# Editing a minibinder against dihydrofolate reductase

The target is dihydrofolate reductase.

Target sequence: MKTKKLSLVVAACNNMGIGVDGKIPWTLRGDLKFFSRLTSGTEEEGKQNAVVMGRKTWFSIPDRFRPLPKRLNVVLSRNLTTPPEGAHHLAGSLEEAVKMLTESPVADSVDKVFIIGGNSVYKDALSHPSCHRVYLTRVYKDFTCDTYFPSMDNSFKLVSDPGIPSEMQEENGIEYKYEVYEKVE

Starting binder sequence: MSEEEVERLARESMEDGERLVREHRASGGEMTDEAKDDLFTKAFPGLVDLPEEAEQRLYRAFLEMVERQ

Predicted starting complex, target first:
């Protein structure tokens, strides 16, 4: 395989807000379980998936839960010279991360590549030639946010995925739904 | 994750749970079922892959801590 496809994973409320003051304004344990299963699930035996995130997203994970288990944790930063403690790899940009993940030796152990935030990383990923899917959790409630998921253009189409629940979910009075968008060639 | 690692993370995370409960009460918040679920998830965000039985034991331990406070 010459390049690996990129899949974004994101939860957004009604205004496509994804955060405020560096935090997610809602709490949905079902969505955390979904995230973990989606990003950990491999199709190739003996390999693991990679999760690519910005520095802010890395540090938003409590230190005792870093790195995210069963996944290759890649942090993006132009300012760091070595990976943050616990992270497996550092890259200066999304393009550098993709190159590393698609070339030996790292590529040999990597199945899928997920982009897990934040805003600038999502923006770069949506415009990247290898962008394939967006796994979007739609949270049907208004929250005040200062950070938003970038617009998807009309090359992204809603698709069905039998491994993804299609029914409305509900937790603590918040309704939410899983959507999958795929880039049309 | 080994069973020992899960127990350590659960113990360390319970300290965060205690803090979050104290902060919630200090702000005048009521400990409704919804608040307890919210605070549980915030304290234990990395322990979402546990077997159902183990997660229920953790949740009951969290609720016992809430009652002791």
């Amino acid at each position: 395989m010459k390049t690996k496809k990129l899949s974004l994973v994101v939860a957004a409320c009604n205004n496509m807000g994804i955060g405020v003051d560096g935090k997610i304004p809602w709490t949905l344990r079902g969505d955390l379980k979904f995230f973990s299963r989606l990003t950990s699930g491999t199709e190739e035996e003996g390999k693991q998936n990679a999760v690519v995130m910005g520095r802010k997203t890395w540090f938003s994970i409590p230190d005792r839960f870093r790195p995210l288990p069963k996944r290759l944790n890649v942090v993006l930063s132009r300012n760091l010279t070595t990976p943050p403690e616990g992270a497996h790899h550092l890259a200066g940009s999304l393009e550098e991360a993709v190159k590393m993940l698609t070339e030996s030796p790292v590529a040999d152990s990597v199945d899928k590549v997920f982009i897990i935030g934040g805003n600038s990383v999502y923006k770069d990923a949506l415009s990247h030639p290898s962008c394939h899917r967006v796994y979007l959790t739609r949270v049907y409630k208004d929250f005040t946010c200062d950070t938003y998921f970038p617009s998807m253009d009309n090359s992204f189409k809603l698709v069905s995925d039998p491994g993804i629940p299609s029914e409305m979910q509900e937790e603590n009075g918040i309704e939410y739904k899983y959507e999958v968008y795929e880039k049309v060639e | 994750m080994s069973e020992e690692e899960v127990e350590r993370l659960a113990r360390e995370s319970m300290e965060d749970g205690e803090r979050l409960v104290r902060e919630h009460r200090a702000s005048g918040g009521e400990m409704t079922d919804e608040a307890k679920d919210d605070l549980f998830t915030k304290a234990f965000p990395g322990l979402v892959d546990l077997p159902e039985e183990a997660e229920q034991r953790l949740y009951r331990a969290f609720l016992e801590m809430v009652e002791r406070q």

Every structure here is a computed model of binder and target together, and every binding outcome is a prediction drawn from such models, not a measurement.

Trial 1. The starting design is the first template, the best design so far on which edits are made. The edit is p.Pro45Ala, in the binder's loop after helix 2, where the proline rests against target Pro62 and Phe65. Computed binding goes up sharply, and Ala45 enters the template. The alanine only grazes target Arg29, Leu32 and Phe65. Meanwhile binder Lys42 comes to lie against target Thr27, and binder Leu47 leaves target Phe65. With so little direct contact from alanine, the gain may come from removing the rigid proline ring and letting the loop settle differently.

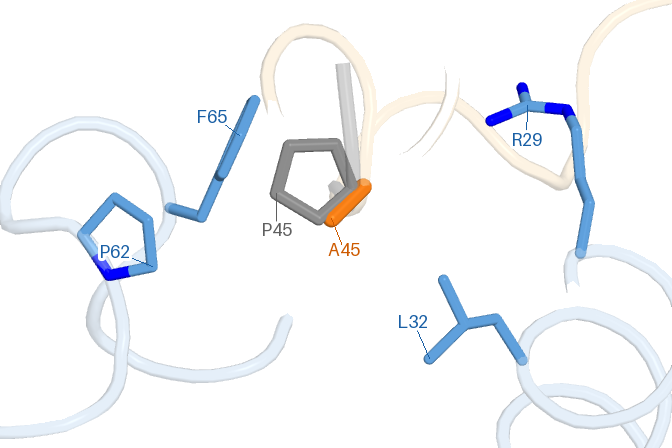
The p.Pro45Ala edit, with the old side chain in gray, the new one in orange, and target Arg29, Leu32, Pro62 and Phe65 in blue. Throughout, dashed lines are the polar contacts of just the one model drawn; the text counts only contacts that most of the models share.

Trial 2. The edit p.Val48Ala shortens a binder loop residue that nestles against target Leu32 and Lys33. It is predicted to weaken binding greatly, so the template keeps valine. Alanine reaches only target Lys33. The backbone hydrogen bond from binder Leu47 to target Arg29 also disappears, as does the packing of binder Asp38 and Lys42 against target Thr27. Valine's branched side chain probably covers a nonpolar patch on the target helix, formed by the leucine and the lysine's hydrocarbon stem, better than a lone methyl group can.

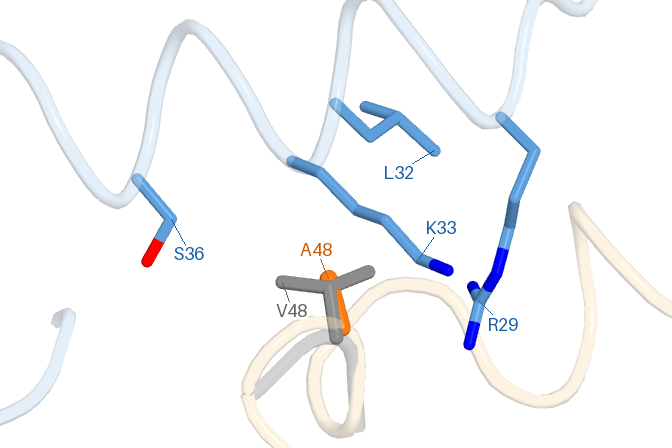
The p.Val48Ala edit beside target Arg29, Leu32, Lys33 and Ser36.

Trial 3. Two neighbors in helix 2 change together, p.Asp37His and p.Asp38Thr. Binder Asp37 lies against target Asn172, while binder Asp38 touches and hydrogen-bonds to target Thr27. The pair is predicted to strengthen binding, and both edits join the template. His37 hydrogen-bonds to target Glu171 and contacts both it and Asn172. Thr38 stays against target Thr27 but now hydrogen-bonds to target Asn172. Elsewhere, binder Leu9 gains contact with target Phe65, and binder Lys42 loses target Thr27. Replacing negative charges near a glutamate with hydrogen-bond donors plausibly helps, though neither edit can be credited separately.

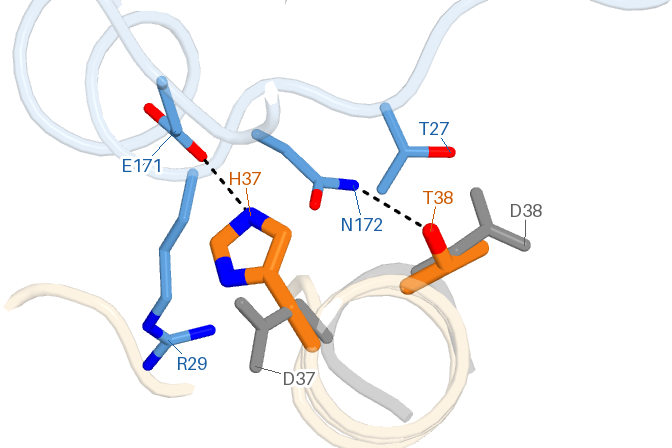
The p.Asp37His and p.Asp38Thr edits with target Thr27, Arg29, Glu171 and Asn172.

Trial 4. In helix 1, p.Asp16Glu lengthens an acidic side chain that sits against target Arg64 and forms a salt bridge with it. Computed binding is essentially unchanged, and the template retains Asp16. Glutamate still touches the arginine, but the salt bridge is gone. This suggests that the precise charge pairing adds little, as is common for salt bridges that compete with water.

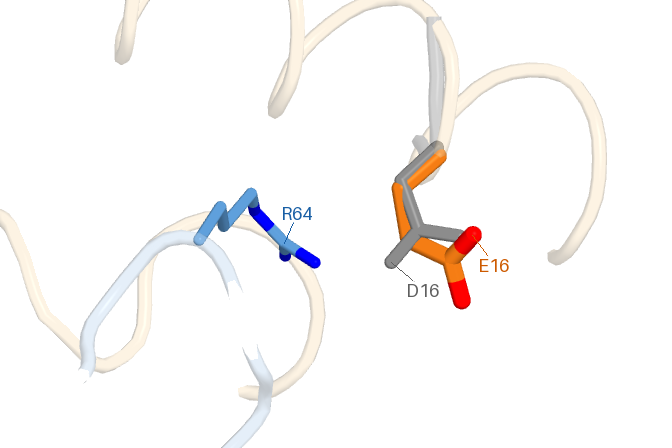
The p.Asp16Glu edit next to target Arg64.

Trial 5. This trial combines p.Ala43Pro in helix 2 with p.Leu47Lys in the loop. Both original residues make backbone hydrogen bonds, Ala43 to target Arg64 and Leu47 to target Arg29. Computed binding drops steeply, and neither edit is kept. The variant cannot be placed reliably on the target, so its contacts are unknown. Proline lacks the backbone hydrogen that a helix normally uses and may distort helix 2, while lysine brings positive charge toward a site already rich in it. Either edit, or both, could be responsible.

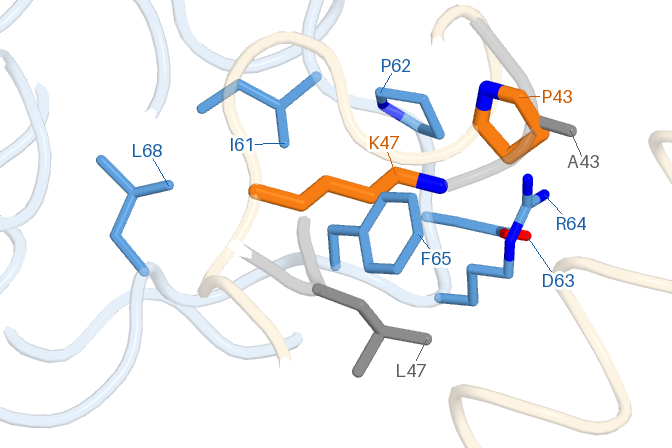
The p.Ala43Pro and p.Leu47Lys variant laid onto the template's pose, with target Ile61, Pro62, Asp63, Arg64, Phe65 and Leu68.

Trial 6. The edit p.Phe44Gly removes the side chain from the last residue of helix 2, whose backbone hydrogen-bonds to target Arg29. The prediction is much weaker binding, and Phe44 stays. Glycine merely brushes that arginine. Binder Phe40 loses target Arg29, and binder Leu9 loses target Arg64 and Phe65, although binder Ala45 moves against Phe65. Such scattered losses suggest that the aromatic ring supports the binder's own shape, holding the backbone where the target can meet it. Glycine's flexibility may add to the damage.

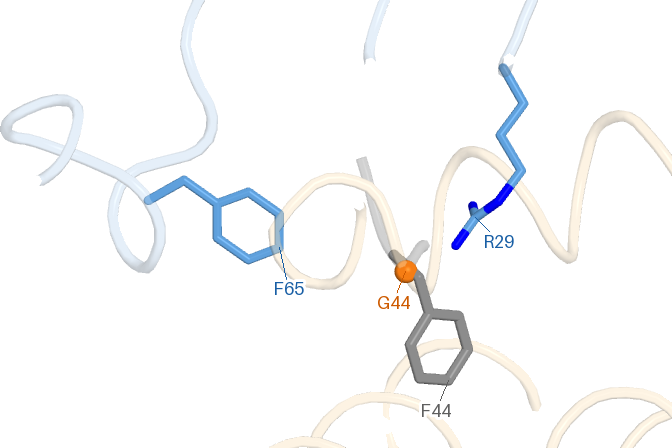
The p.Phe44Gly edit with target Arg29 and Phe65.

Trial 7. Near the start of helix 1, p.Glu5Thr replaces a residue that has no lasting contact with the target. Predicted binding holds level, and the template is unchanged. Threonine finds no partner on the target either, which probably explains why losing this charge matters so little.

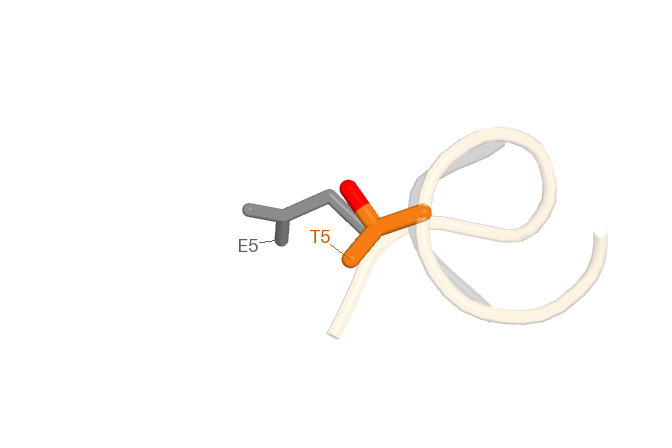
The p.Glu5Thr edit, with no target residue close enough to draw.

Trial 8. Here p.Asp16Glu is paired with p.Arg57Lys in helix 3. Binder Asp16 forms its salt bridge with target Arg64, whereas binder Arg57 does not consistently touch the target. Computed binding scarcely moves, and neither edit is carried forward. Glu16 again touches the target arginine without the salt bridge, and Lys57 preserves a positive charge outside the interface, so both changes appear to be tolerated.

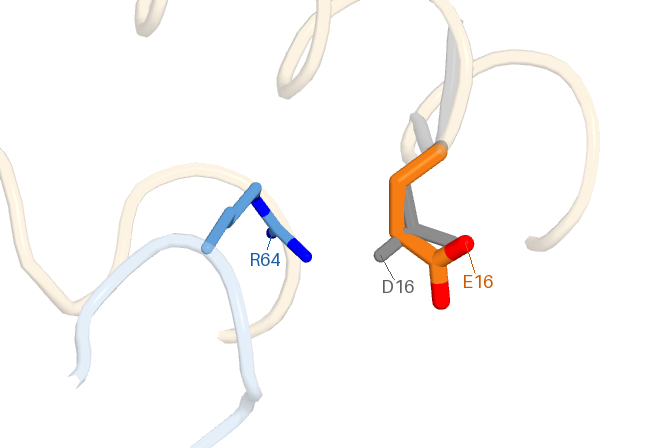
The p.Asp16Glu edit of this pair, shown with target Arg64.

Trial 9. The edits are p.Glu3Pro and p.Asp16Glu, both in helix 1. Binder Glu3 has no regular target partner, and binder Asp16 pairs with target Arg64. No real change in binding is predicted, so the template stands. Pro3 stays clear of the target, Glu16 keeps contact but loses the salt bridge, and binder His37 adds a hydrogen bond to target Asn172. Proline is often accepted in a helix's first turn, where its missing backbone hydrogen is not needed.

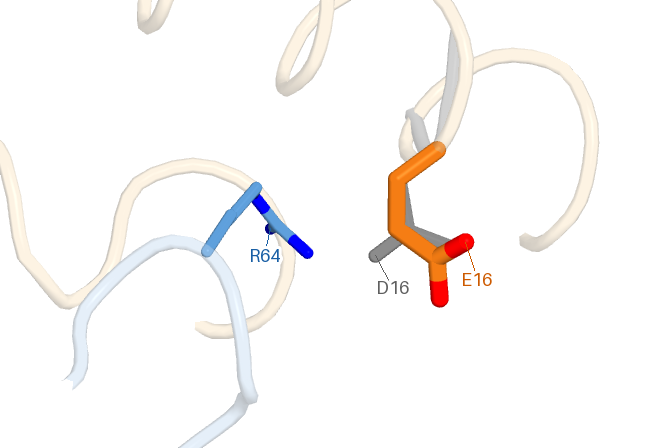
Target Arg64 beside the p.Asp16Glu edit in this variant.

Trial 10. This trial makes p.Glu34His in helix 2 and p.Asp49Lys in the loop. Binder Glu34 rests against target Asn172 and makes a backbone hydrogen bond to it, while binder Asp49 hydrogen-bonds to target Ser36. Together the edits are predicted to weaken binding severely, and both are discarded. No dependable bound arrangement emerges from which to read new contacts. Reversing the charge at binder position 49 could cost the serine bond and repel nearby basic target residues such as Lys70 and Arg71, but the histidine's share of the loss is unknown.

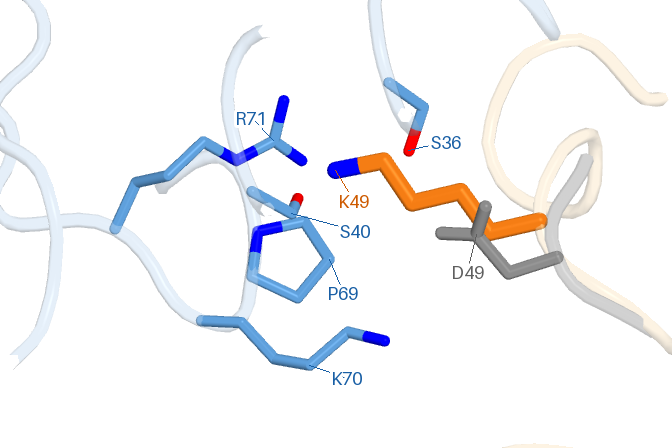
The p.Asp49Lys edit, with the variant laid onto the template's pose, near target Ser36, Ser40, Pro69, Lys70 and Arg71.

Trial 11. Now p.Arg57Lys is made alone, at a helix 3 position without a stable target contact. Computed binding remains about where it was, and the template keeps arginine. Lysine does not engage the target either, consistent with a mild exchange of one basic residue for another outside the interface.

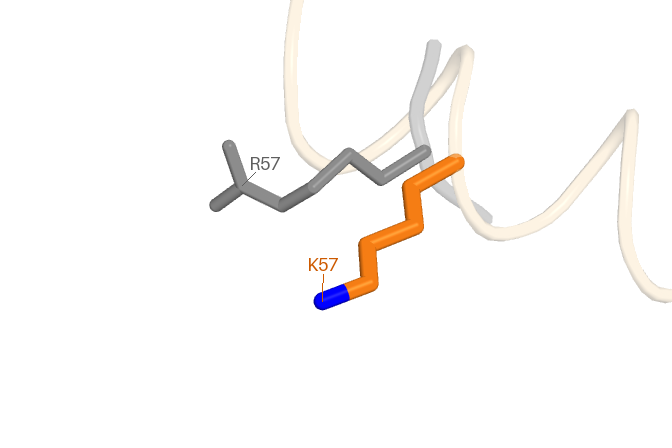
The p.Arg57Lys edit, with no target residue near enough to show.

Trial 12. The single edit p.Glu3Pro alters a residue at the binder's amino-terminal end that makes no sustained target contact. It is predicted to leave binding much the same and is not adopted. Proline also stays off the target. As in trial 9, the very beginning of helix 1 seems able to accommodate its ring.

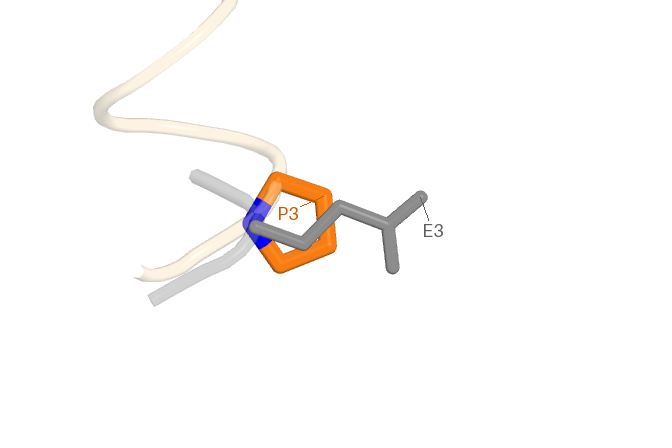
The p.Glu3Pro edit, with no target residue within drawing range.

Trial 13. With p.Phe44Tyr, a hydroxyl is added to the ring of a binder residue whose backbone hydrogen-bonds to target Arg29. Computed binding stays level, and phenylalanine remains in the template. Tyrosine preserves the backbone bond, and binder His37 picks up a hydrogen bond to target Asn172 without evident benefit. Set beside the glycine of trial 6, this supports the idea that the position needs a bulky side chain, which either aromatic residue can supply.

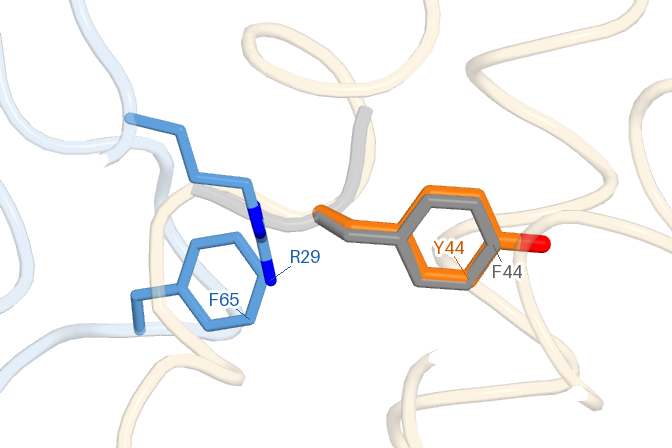
The p.Phe44Tyr edit with target Arg29 and Phe65.

Trial 14. The edits p.Ser27Ala in helix 1 and p.Glu67Ala in helix 3 replace polar residues that have no persistent target partners. Their predicted effect on binding is negligible, and neither is retained. The alanines likewise remain outside the interface. Alanine suits helices, so the fold is probably undisturbed.

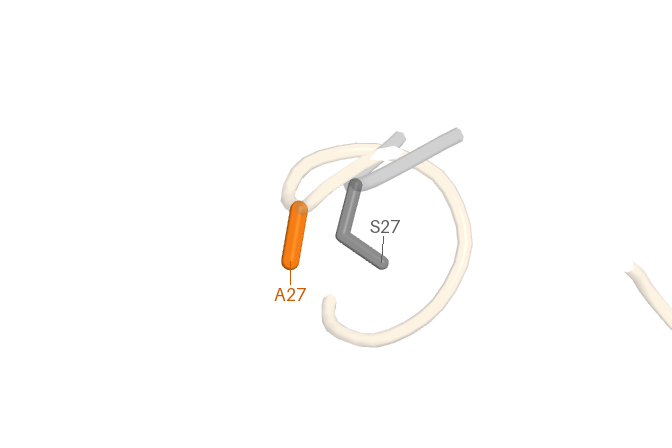
The p.Ser27Ala edit, with no target residue close enough to appear.

Trial 15. The edit p.Val48Ala returns, this time on the template carrying His37 and Thr38, where the valine still lies against target Leu32 and Lys33. Computed binding again goes down sharply, and Val48 is kept. Alanine now touches both target residues, so the contacts alone do not explain the loss. Taken with trial 2, the likeliest reading is that valine's bulk matters, since a small side chain can touch a surface without filling the space beside it.

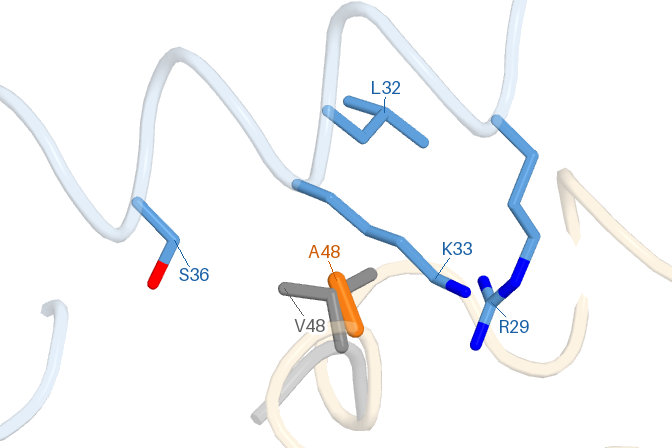
The p.Val48Ala edit on this template, with target Arg29, Leu32, Lys33 and Ser36.

Trial 16. In the loop, p.Gly46Val puts a branched side chain on a residue that only skims target Phe65. The edit is predicted to weaken binding substantially, and the template keeps glycine. Both Val46 and binder Ala45 now press against target Phe65, but binder Leu9 loses its hold on target Arg64 and Phe65. The added bulk may push helix 1 away from the target, or the loop may need a backbone shape that valine adopts poorly.

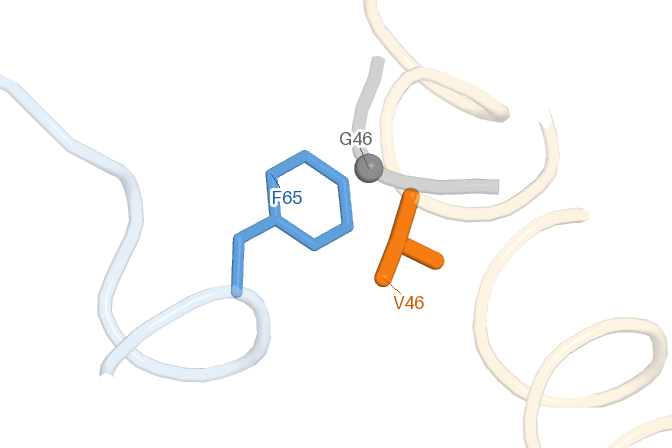
The p.Gly46Val edit beside target Phe65.

Trial 17. This trial joins p.Asp16Glu, at the salt bridge to target Arg64, with p.Glu67Ala, at a helix 3 position that lacks a regular target contact. Binding is predicted to be about the same, and the template does not change. Ala67 stays outside the interface, and Glu16 once more touches the arginine without a salt bridge, reinforcing the inference that this bridge is dispensable.

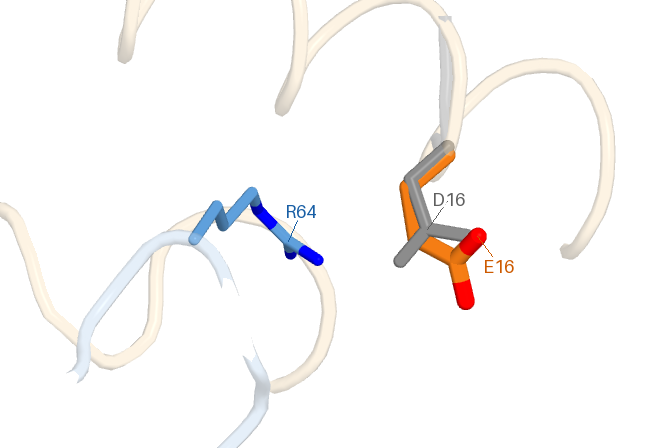
The p.Asp16Glu edit of this combination, with target Arg64.

Trial 18. The edit p.Gly46Ala adds just a methyl group to the loop glycine that lightly touches target Phe65. Computed binding falls a long way, and the edit is dropped. Binder Ala46 and Ala45 both settle against target Phe65, while binder Leu9 loses contact with it. Because alanine and valine both do badly, the position probably has no room for a side chain or depends on backbone angles that favor glycine. A new local contact need not improve the interface as a whole.

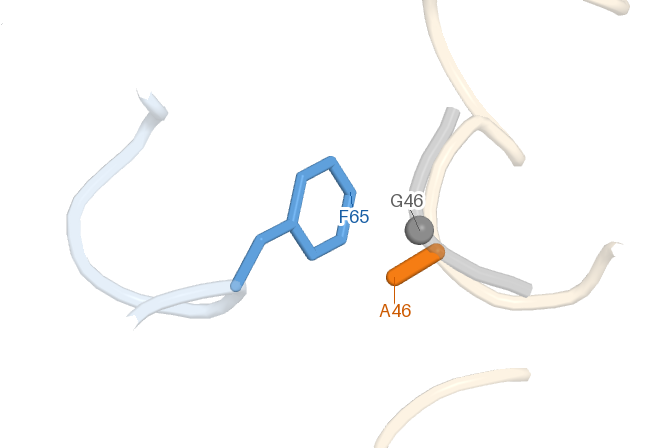
The p.Gly46Ala edit beside target Phe65.

The best design overall is the template from trial 3, carrying p.Pro45Ala, p.Asp37His and p.Asp38Thr. It is predicted to bind far more strongly than the starting design, and its interface is modeled with confidence.

Final binder sequence: MSEEEVERLARESMEDGERLVREHRASGGEMTDEAKHTLFTKAFAGLVDLPEEAEQRLYRAFLEMVERQ

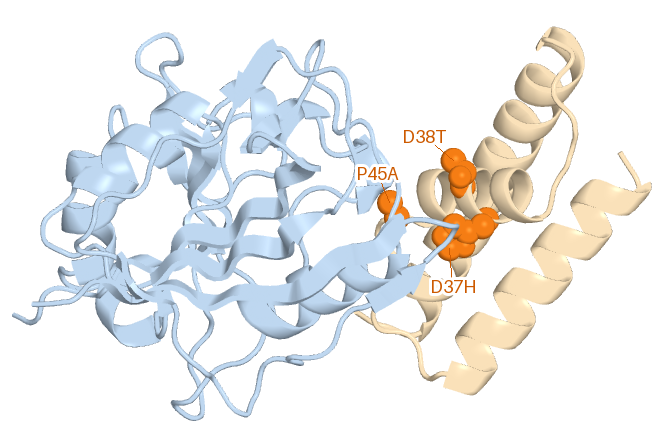
The whole final complex, with the target in pale blue, the binder in pale orange, and side chains that differ from the start as orange spheres.

Against this target, the predictions favor a precisely shaped end of helix 2 and following loop. The binder does best with an aromatic residue at 44, alanine rather than proline at 45, glycine at 46, and valine's nonpolar bulk at 48 against target Leu32 and Lys33. This stretch also presents backbone hydrogen bonds, from binder Ala43 to target Arg64 and from binder Phe44 and Leu47 to target Arg29, which may explain its sensitivity.

Near target Thr27, Glu171 and Asn172, the predictions favor histidine and threonine together at binder positions 37 and 38 over a pair of aspartates. The best model also retains binder Leu9 against target Arg64 and Phe65, binder Ser13 bonded to target Arg64, binder Phe40 and Thr41 against target Arg29, and binder Glu55 paired with target Arg29 and Lys33, although no trial edits these positions. Binder position 16 accepts either acidic residue, and the edits tried at 3, 5, 27, 57 and 67 make little predicted difference.

The predictions argue against shrinking binder Val48, stripping the ring from Phe44 or giving Gly46 a side chain. They also disfavor p.Ala43Pro with p.Leu47Lys, and p.Glu34His with p.Asp49Lys. Both pairs put lysine in a loop that faces a positively charged target surface, which is grounds for caution even though neither trial isolates the cause.